The binder, an antibody Fv, covers a largely helical surface of a gammaproteobacterial homolog of the co-chaperone HscB. This surface runs from a greasy patch of leucine and methionine, past arginines and acidic side chains, to a polar loop.

Target: MSVDLNSNFFELFSLPAGFEIDNSALSESYRVLQREFHPDRFANADSTSRRQAMQMSAHINEAFETLKNPLLLSRYLLELQGISMNQETDTTSDAGFLMQQMEFREQMDDVENQPDPLEAADQLRDAVQSENASLLQQFRSEYEQNNYDAARQTWLKLQFYDRLLEQLSLLEARLEDELLN

Starting design: VH: DVQLQESGPSLVKPSQTLSLTCSVTGDSFSSGYWSWIRKFPGNRLEYMGYVYSNGTTRYNPSLKSRISITRDTSKNQYYLDLNSVTTEDTATYYCANKSLEYWGQGTLVTVSA VL: DIVLTQSPATLSVTPGNSVSLSCRASQSVDKLLHWYQQKSHESPRLLIKAAIILESGIPSRFSGSGSGTDFTLSINSVETEDFGMYFCQQHDGGLRTFGGGTKLEIK

Modelled complex:
Amino acid sequence: MSVDLNSNFFELFSLPAGFEIDNSALSESYRVLQREFHPDRFANADSTSRRQAMQMSAHINEAFETLKNPLLLSRYLLELQGISMNQETDTTSDAGFLMQQMEFREQMDDVENQPDPLEAADQLRDAVQSENASLLQQFRSEYEQNNYDAARQTWLKLQFYDRLLEQLSLLEARLEDELLN
Amino acid sequence: DVQLQESGPSLVKPSQTLSLTCSVTGDSFSSGYWSWIRKFPGNRLEYMGYVYSNGTTRYNPSLKSRISITRDTSKNQYYLDLNSVTTEDTATYYCANKSLEYWGQGTLVTVSA
Amino acid sequence: DIVLTQSPATLSVTPGNSVSLSCRASQSVDKLLHWYQQKSHESPRLLIKAAIILESGIPSRFSGSGSGTDFTLSINSVETEDFGMYFCQQHDGGLRTFGGGTKLEIK
Repeated sequence: MSVDLNSNFFELFSLPAGFEIDNSALSESYRVLQREFHPDRFANADSTSRRQAMQMSAHINEAFETLKNPLLLSRYLLELQGISMNQETDTTSDAGFLMQQMEFREQMDDVENQPDPLEAADQLRDAVQSENASLLQQFRSEYEQNNYDAARQTWLKLQFYDRLLEQLSLLEARLEDELLN
Repeated sequence: DVQLQESGPSLVKPSQTLSLTCSVTGDSFSSGYWSWIRKFPGNRLEYMGYVYSNGTTRYNPSLKSRISITRDTSKNQYYLDLNSVTTEDTATYYCANKSLEYWGQGTLVTVSA
Repeated sequence: DIVLTQSPATLSVTPGNSVSLSCRASQSVDKLLHWYQQKSHESPRLLIKAAIILESGIPSRFSGSGSGTDFTLSINSVETEDFGMYFCQQHDGGLRTFGGGTKLEIK
């Protein structure tokens, strides 16, 4: 079934808008749509049709990645409410939060100095994920109360955890590689 | 409150080893890591490396063949050894805590024939 | 390898005027940039943590701003006690690095 580029991402996958994403339904709808716009189905089409199919396939990929990722989903929900999400200068000024982030980064630096670095990394990951989950719940509460200014401020903080979790995954991979060698 | 104090010679000849001691008071040596930093005559700061409380170390790659940082937990001290010095190692040397919040007073070491 | 570039190298100012000191990182450090002051014959003194957090005991005429790669230390109404060296320092994994410094001197 063809969908247009003006559909929002929830409409594209025939999903209800919101925070609760049925990941099985999302994955199934994604698989069906990607097969519909596969290049092989347009091999004999004119150049305009092939270009439109490639645009739709890229759009479907963007929508899937957005709805699958809680950080991107939260940003997208704010954008649907007309909230400007300008990222160039956009960051938190919450001093208490920034102090906590410094403390997590120092704990990450100390991981490889611990007696069991992989266990220390696991414990740090659990602490970081717990704080991230709490912040996502705060975002959801603020968004559902139509407090979009507060929700936007909470979203800025979520970005720090996303980067921290990425850095922690890289550290864990390096530590596991050192143990195998 | 944490207090740090550097001690050691103020003059070292080229090709010799520069050896300094940092004495720590007011905080347990049992946690965290302790750093050496130096300031060159042109006001450039260089982070040299650290020793962690369990004895593991990390060094600035530019120094790694010449630097050794060690500790003595019974004396609450840690040490800098910099081998094969040249006049380019003339600097004020500081010890500092992990967060670089507490610094010693600094000791000027001149490397001169 | 994160390089911090401070500008200007020297800044001459008449007491009472305001100044801004720049620090640029070769790649993003988020807000994990710190500012130090070093007066003649003294050890470095932490002024500002995480780009914006004023350290306890530091006068409110000091402030910090920026994120990512561009950071600024501002001194509103410079006093004679403020002359000296100013360094930025980053803390994004591994070893800490310092900027080259800005010398603040009387005009």

All structures and outcomes here are computed, with no measured affinities behind them. Numbering is sequential along each chain, not by an antibody scheme. Binder residues are marked VH or VL; unmarked residues are the target's.

Do VH Asn54 to Gly, VL Lys31 to Met and VL Ile52 to Leu weaken or strengthen the grip? The asparagine hydrogen-bonds to the Asn113 backbone, the lysine touches Thr91 and Leu98, and the isoleucine touches Ser93 and Leu98. The predicted grip is essentially unchanged, so the starting design stays. Methionine reaches Leu98, Gln101, Met102 and Phe160, while glycine loses the backbone bond; gains and losses may cancel.

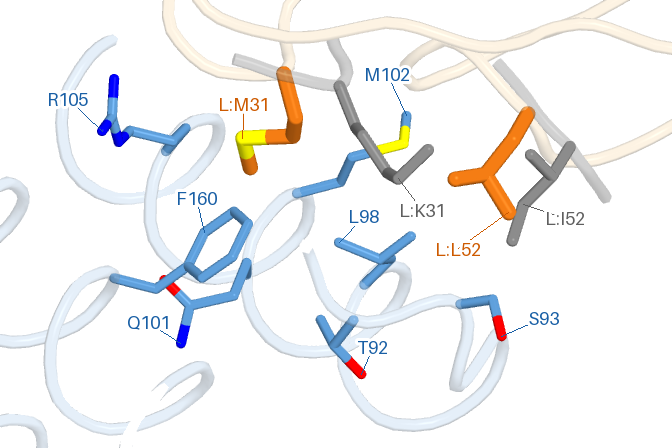
VL Lys31 to Met and VL Ile52 to Leu near Ser93, Leu98 and Phe160, with old side chains gray, new ones orange and target residues blue. Each close-up shows one of several predicted models, with close polar atoms joined by dashes; the text follows the consensus of the predictions, so the two can differ.

VH Tyr52 touches Asn113 and hydrogen-bonds to Gln114, while VL Ile53 rests on Ala95 and Met99. Does a design with VH Tyr52 to Ala and VL Ile53 to Tyr bind more tightly? No; predicted binding is far weaker, and no reliable bound structure emerges. Losing one ring or crowding the helix with another could be responsible.

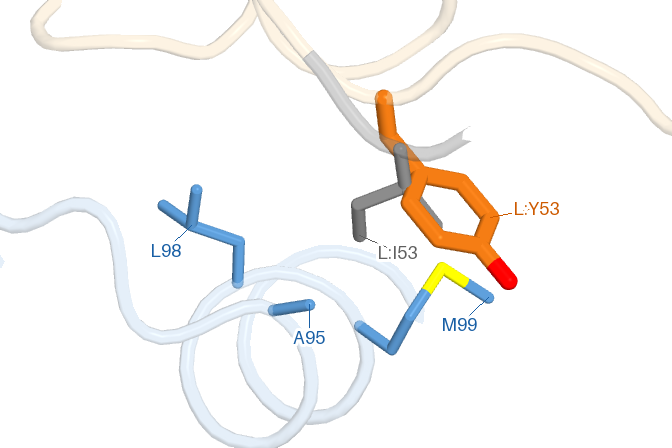
VL Ile53 to Tyr beside Ala95, Leu98 and Met99.

Is binding gained or reduced with VL Lys31 to Met and VL Asp92 to Tyr? The lysine lies against Thr91 and Leu98; the aspartate pairs with Arg163 and hydrogen-bonds to Gln167. Predicted binding is gained, and both mutations carry forward. Methionine adds Phe160 to its neighbors, while tyrosine lies against Arg105 and Gln167 and bonds to Arg105 through its own backbone. Broader packing probably helps, though neither mutation is isolated.

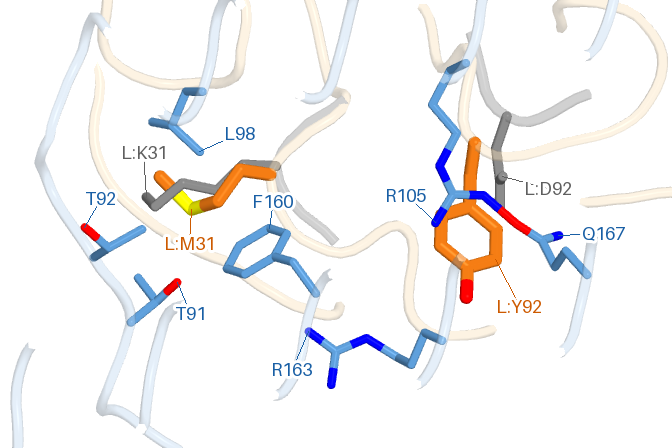
VL Lys31 to Met and VL Asp92 to Tyr among Leu98, Arg105, Phe160, Arg163 and Gln167.

Does VL Met31 to Ser, shortening a side chain that touches Thr91, Leu98 and Phe160, loosen or tighten the grip? Neither, in the prediction, and methionine stays. Serine retains only Phe160, suggesting that the other contacts here are dispensable.

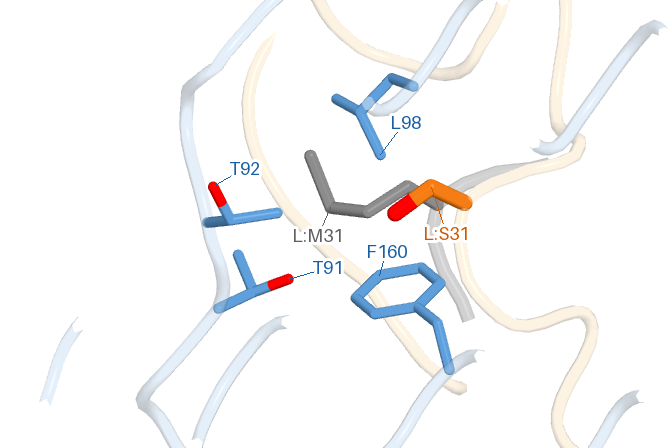
VL Met31 to Ser near Thr91, Leu98 and Phe160.

Does pairing VL Met31 to Thr, at that same patch, with VL Arg96 to Lys, which has no lasting target partner, give tighter binding than the best design so far? No; computed binding is weaker. Threonine keeps Leu98 and Phe160, but VL His34 and VL Ala50 slip off Met102. Since serine is tolerated, threonine's branching or an indirect effect of the lysine seems likelier than lost bulk.

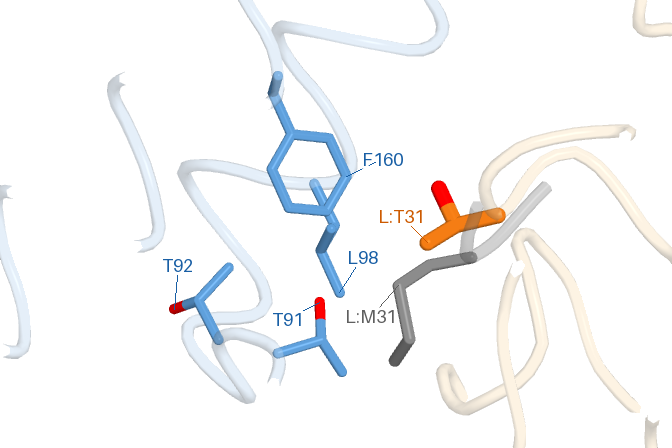
VL Met31 to Thr near Thr91, Leu98 and Phe160.

VH Ser99 grazes Glu106, and VL Gly93 makes no persistent contact. Is binding gained or reduced with VH Ser99 to Asn and VL Gly93 to Glu? Neither; the prediction is about the same, and both are dropped. Asparagine still only brushes Glu106. Glutamate hydrogen-bonds to Gln167, perhaps merely replacing bonds to water.

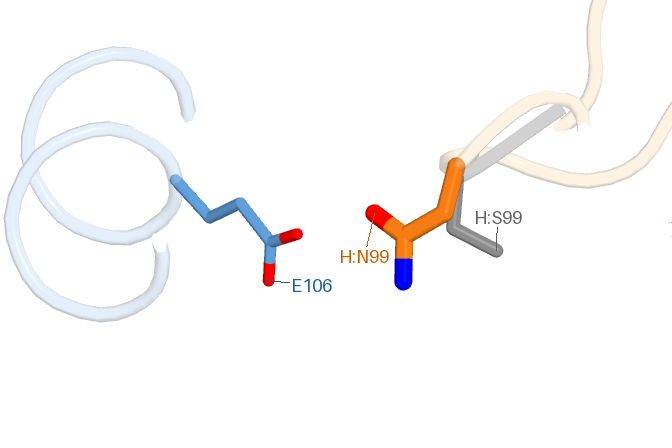
VH Ser99 to Asn beside Glu106.

VL Ala50 sits against Met102. Does VL Ala50 to Gln weaken or strengthen the grip? It greatly weakens the predicted grip, leaving the binder without a dependable placement. The likely reason is that a snug, greasy site cannot accommodate a longer, polar side chain.

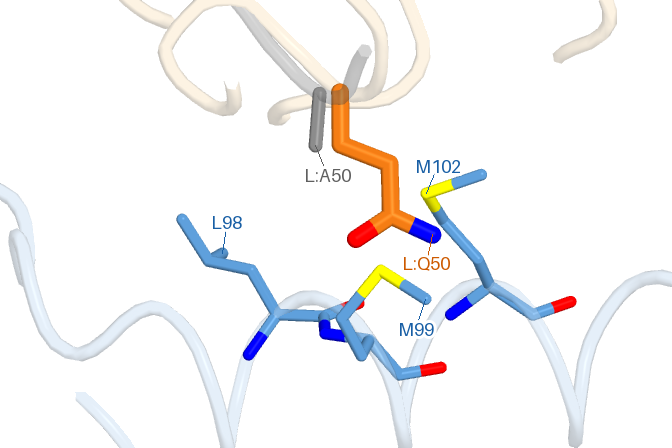
VL Ala50 to Gln, overlaid on the earlier design's pose, with Leu98, Met99 and Met102.

VH Asn54 bonds to the Asn113 backbone, and VH Arg58 skims Asp109 and Glu112. Does a design with VH Asn54 to Ser and VH Arg58 to Tyr bind more tightly? No; modelled binding is weaker. Neither replacement holds the target, and VH Thr56 loses its bond to Asn113. A looser hold on this loop may explain the decline.

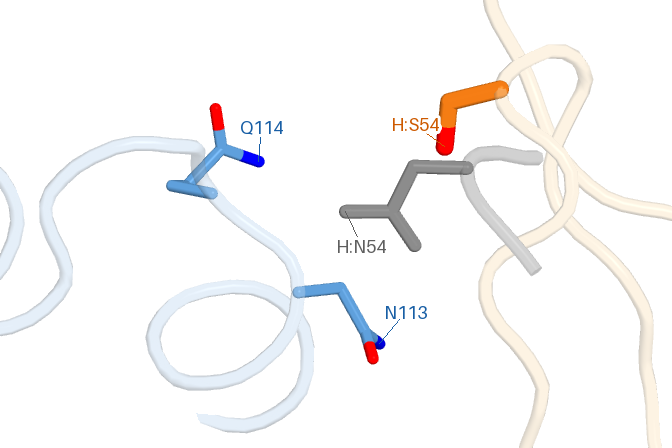
VH Asn54 to Ser beside Asn113 and Gln114.

Is binding gained or reduced with VH Tyr50 to Glu, which replaces a hydrogen-bond partner of Asn113? Reduced, by prediction. Glutamate finds no stable partner, and other losses include the salt bridge from VH Lys98 to Asp110. Negative charge probably suits this acidic stretch poorly, though losing the tyrosine may be enough.

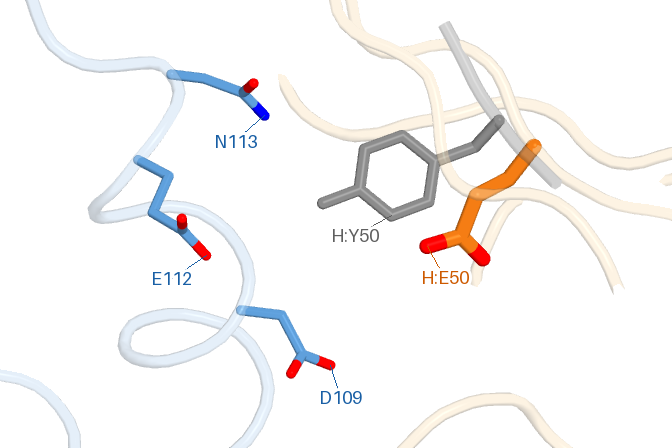
VH Tyr50 to Glu near Asp109, Glu112 and Asn113.

In the best design so far, VH Tyr52 touches Asp110 and Asn113 and bonds to Gln114. Does VH Tyr52 to Ser weaken or strengthen the grip? Neither; the computed grip is essentially unchanged, and tyrosine stays. Serine still touches Asn113, while VH Tyr33 settles against Asp110 and VH Arg58 engages Asp109. Neighbors apparently compensate for the missing ring.

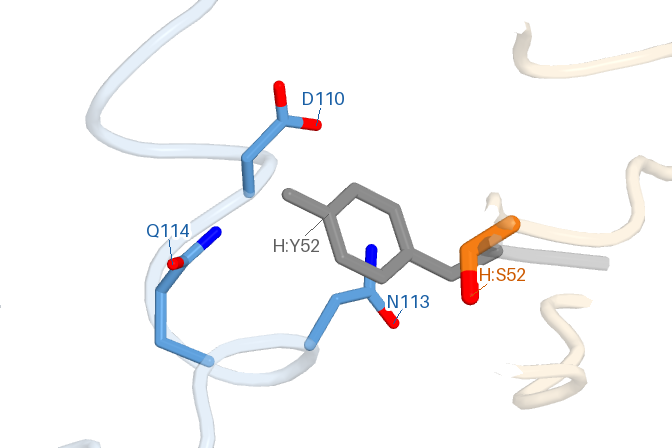
VH Tyr52 to Ser beside Asp110, Asn113 and Gln114.

Is binding tighter with VH Asn54 to Ser and VL Leu32 to Lys? The asparagine holds the Asn113 backbone, and the leucine leans on Met102 and Arg105. No; predicted binding is far weaker, with no trustworthy arrangement of the complex. A positive charge between methionine and arginine is a plausible cause, although the serine may contribute.

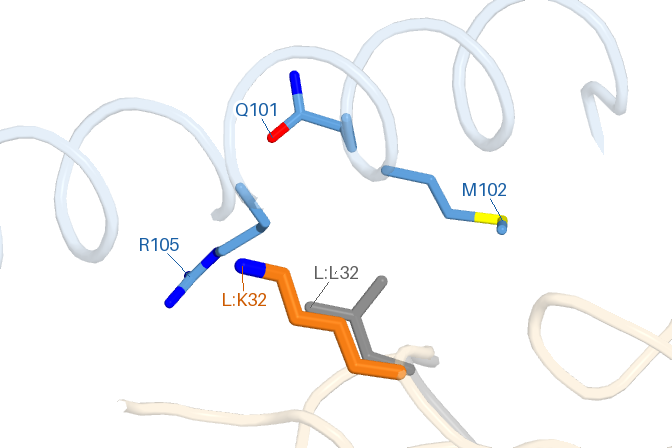
VL Leu32 to Lys, overlaid on the earlier design's pose, with Gln101, Met102 and Arg105.

Is binding gained or reduced with VH Tyr33 to Arg, VH Thr56 to Ser and VH Lys98 to Asn? The tyrosine brushes Asp109 and Asp110, the threonine bonds to Asn113, and the lysine pairs with Asp110. Predicted binding is about the same, so none is kept. Arginine forms salt bridges with both aspartates and serine preserves the Asn113 bond, but the lysine's bridge disappears, suggesting an even trade.

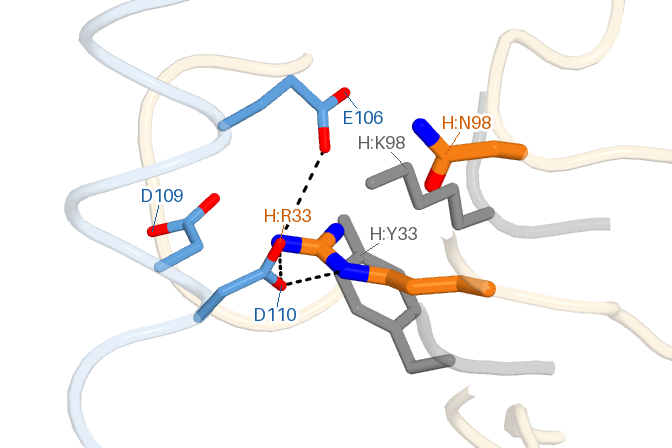
VH Tyr33 to Arg and VH Lys98 to Asn facing Glu106, Asp109 and Asp110.

Does VH Tyr50 to Phe, removing just the hydroxyl from this partner of Asn113, weaken or strengthen the grip? It weakens the modelled grip. Phenylalanine makes no lasting contact, and VH Tyr52, VH Asn54 and VH Thr56 lose their bonds to the target loop, despite new contacts nearby. The hydroxyl appears to organize this polar network.

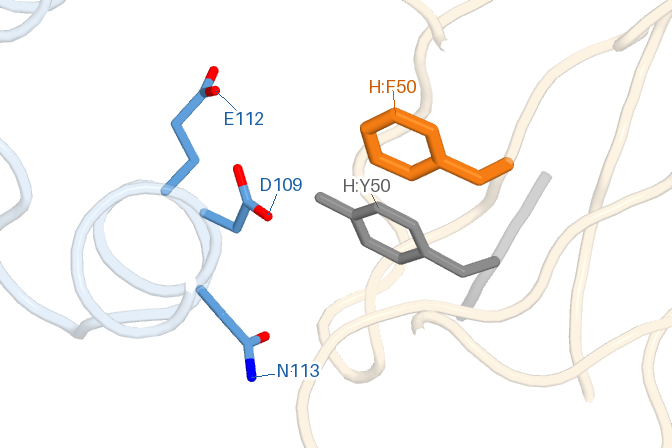
VH Tyr50 to Phe near Asp109, Glu112 and Asn113.

VH Thr56 hydrogen-bonds to Asn113. Does the VH Thr56 to Asn design bind more tightly than the best design so far? Yes, it is predicted to, and the mutation is kept. Asparagine also bonds to Asn113, and VH Lys98 regains contact with Glu106. The amide may offer better geometry, but the contacts do not clearly explain the gain.

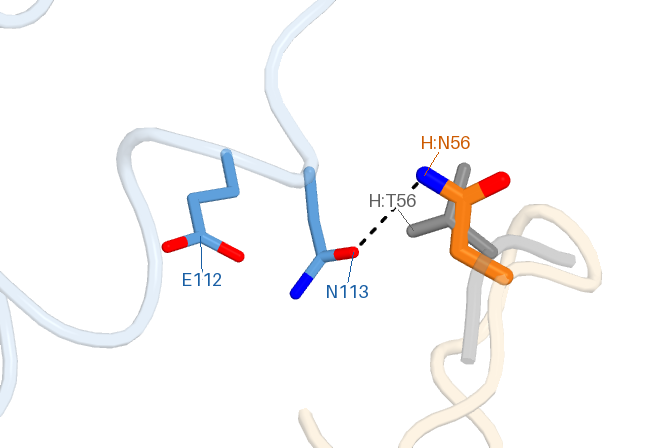
VH Thr56 to Asn beside Glu112 and Asn113.

Is binding gained or reduced with VH Tyr52 to Asn, VH Arg58 to Lys and VL Leu32 to Met? The tyrosine contacts Asn113 and Gln114, the arginine now has no firm partner, and the leucine touches Met102 and Arg105. Computed binding is gained, and all three carry forward. Asparagine and VH Tyr50 hydrogen-bond to Asp110, the new lysine pairs with Asp109, and methionine lies along Gln101 and Met102. Together these may outweigh the bonds lost by VH Asn54 and VH Lys98.

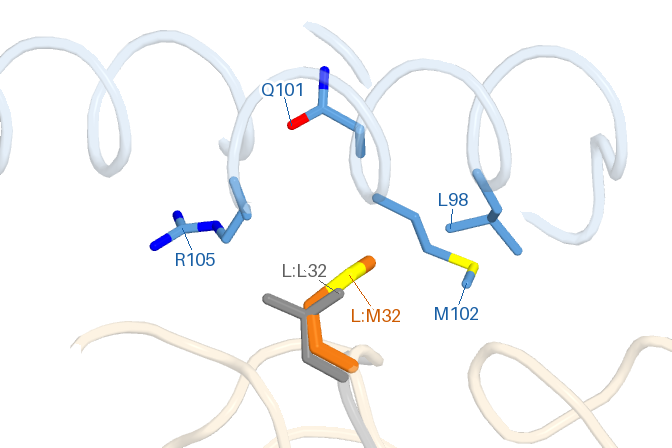
VL Leu32 to Met among Leu98, Gln101, Met102 and Arg105.

VH Thr57 bonds to Asn113 through its own backbone, and VL Ile53 touches Ala95 and Met99. Do VH Thr57 to Ala and VL Ile53 to Leu weaken or strengthen the grip? They strengthen the predicted grip, and both are kept. Alanine preserves the backbone bond, and leucine trades Met99 for Leu98. VH Tyr33 gains a bond to Gln114 as VH Tyr50 releases Asn113. A better overall fit is plausible, but neither mutation can be credited alone.

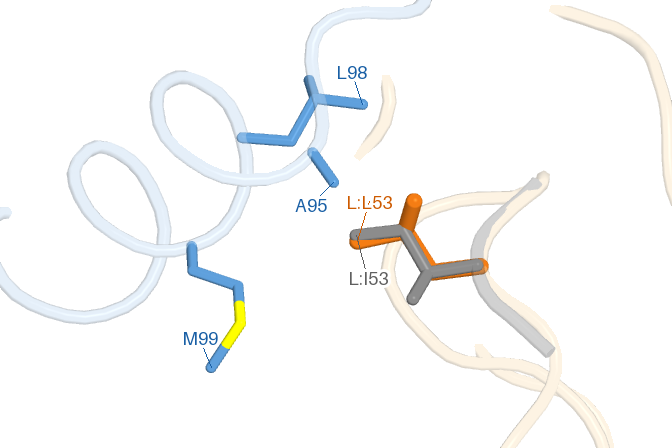
VL Ile53 to Leu beside Ala95, Leu98 and Met99.

This design is the best overall and is predicted to bind far better than the start. It carries VH Asn52, VH Asn56, VH Ala57 and VH Lys58, with VL Met31, VL Met32, VL Leu53 and VL Tyr92.

Final design: VH: DVQLQESGPSLVKPSQTLSLTCSVTGDSFSSGYWSWIRKFPGNRLEYMGYVNSNGNAKYNPSLKSRISITRDTSKNQYYLDLNSVTTEDTATYYCANKSLEYWGQGTLVTVSA VL: DIVLTQSPATLSVTPGNSVSLSCRASQSVDMMLHWYQQKSHESPRLLIKAAILLESGIPSRFSGSGSGTDFTLSINSVETEDFGMYFCQQHYGGLRTFGGGTKLEIK

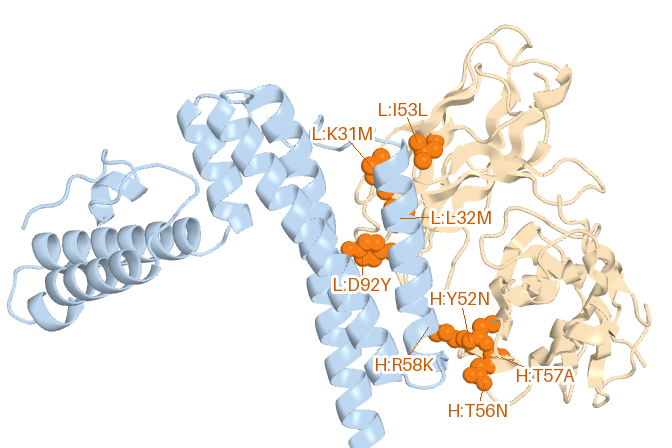
The whole final complex, with the target pale blue, the binder pale orange and side chains that differ from the start as orange spheres.

The predictions favor a largely nonpolar VL face over Leu98 and Met102: small VL Ala50, surrounded by aliphatic VL Met32, VL Ile52 and VL Leu53. Beside it, the favored design sets acidic VL Asp30 against Arg105 and Arg163, and aromatic VL Tyr92 against Arg105 and Gln167. On VH, they favor polar partners for Asp109, Asp110 and Asn113. The clearest cases are the hydroxyl of VH Tyr50 and the amide of VH Asn56, with positive VH Lys58 and VH Lys98 meeting Asp109. VL position 31 and VH position 52 are more forgiving, each accepting serine.

The predictions argue against a long polar side chain at VL position 50 and against glutamate or phenylalanine at VH position 50. Less certainly, because they appear only alongside other mutations, lysine at VL position 32, tyrosine at VL position 53 and tyrosine at VH position 58 are also worth avoiding.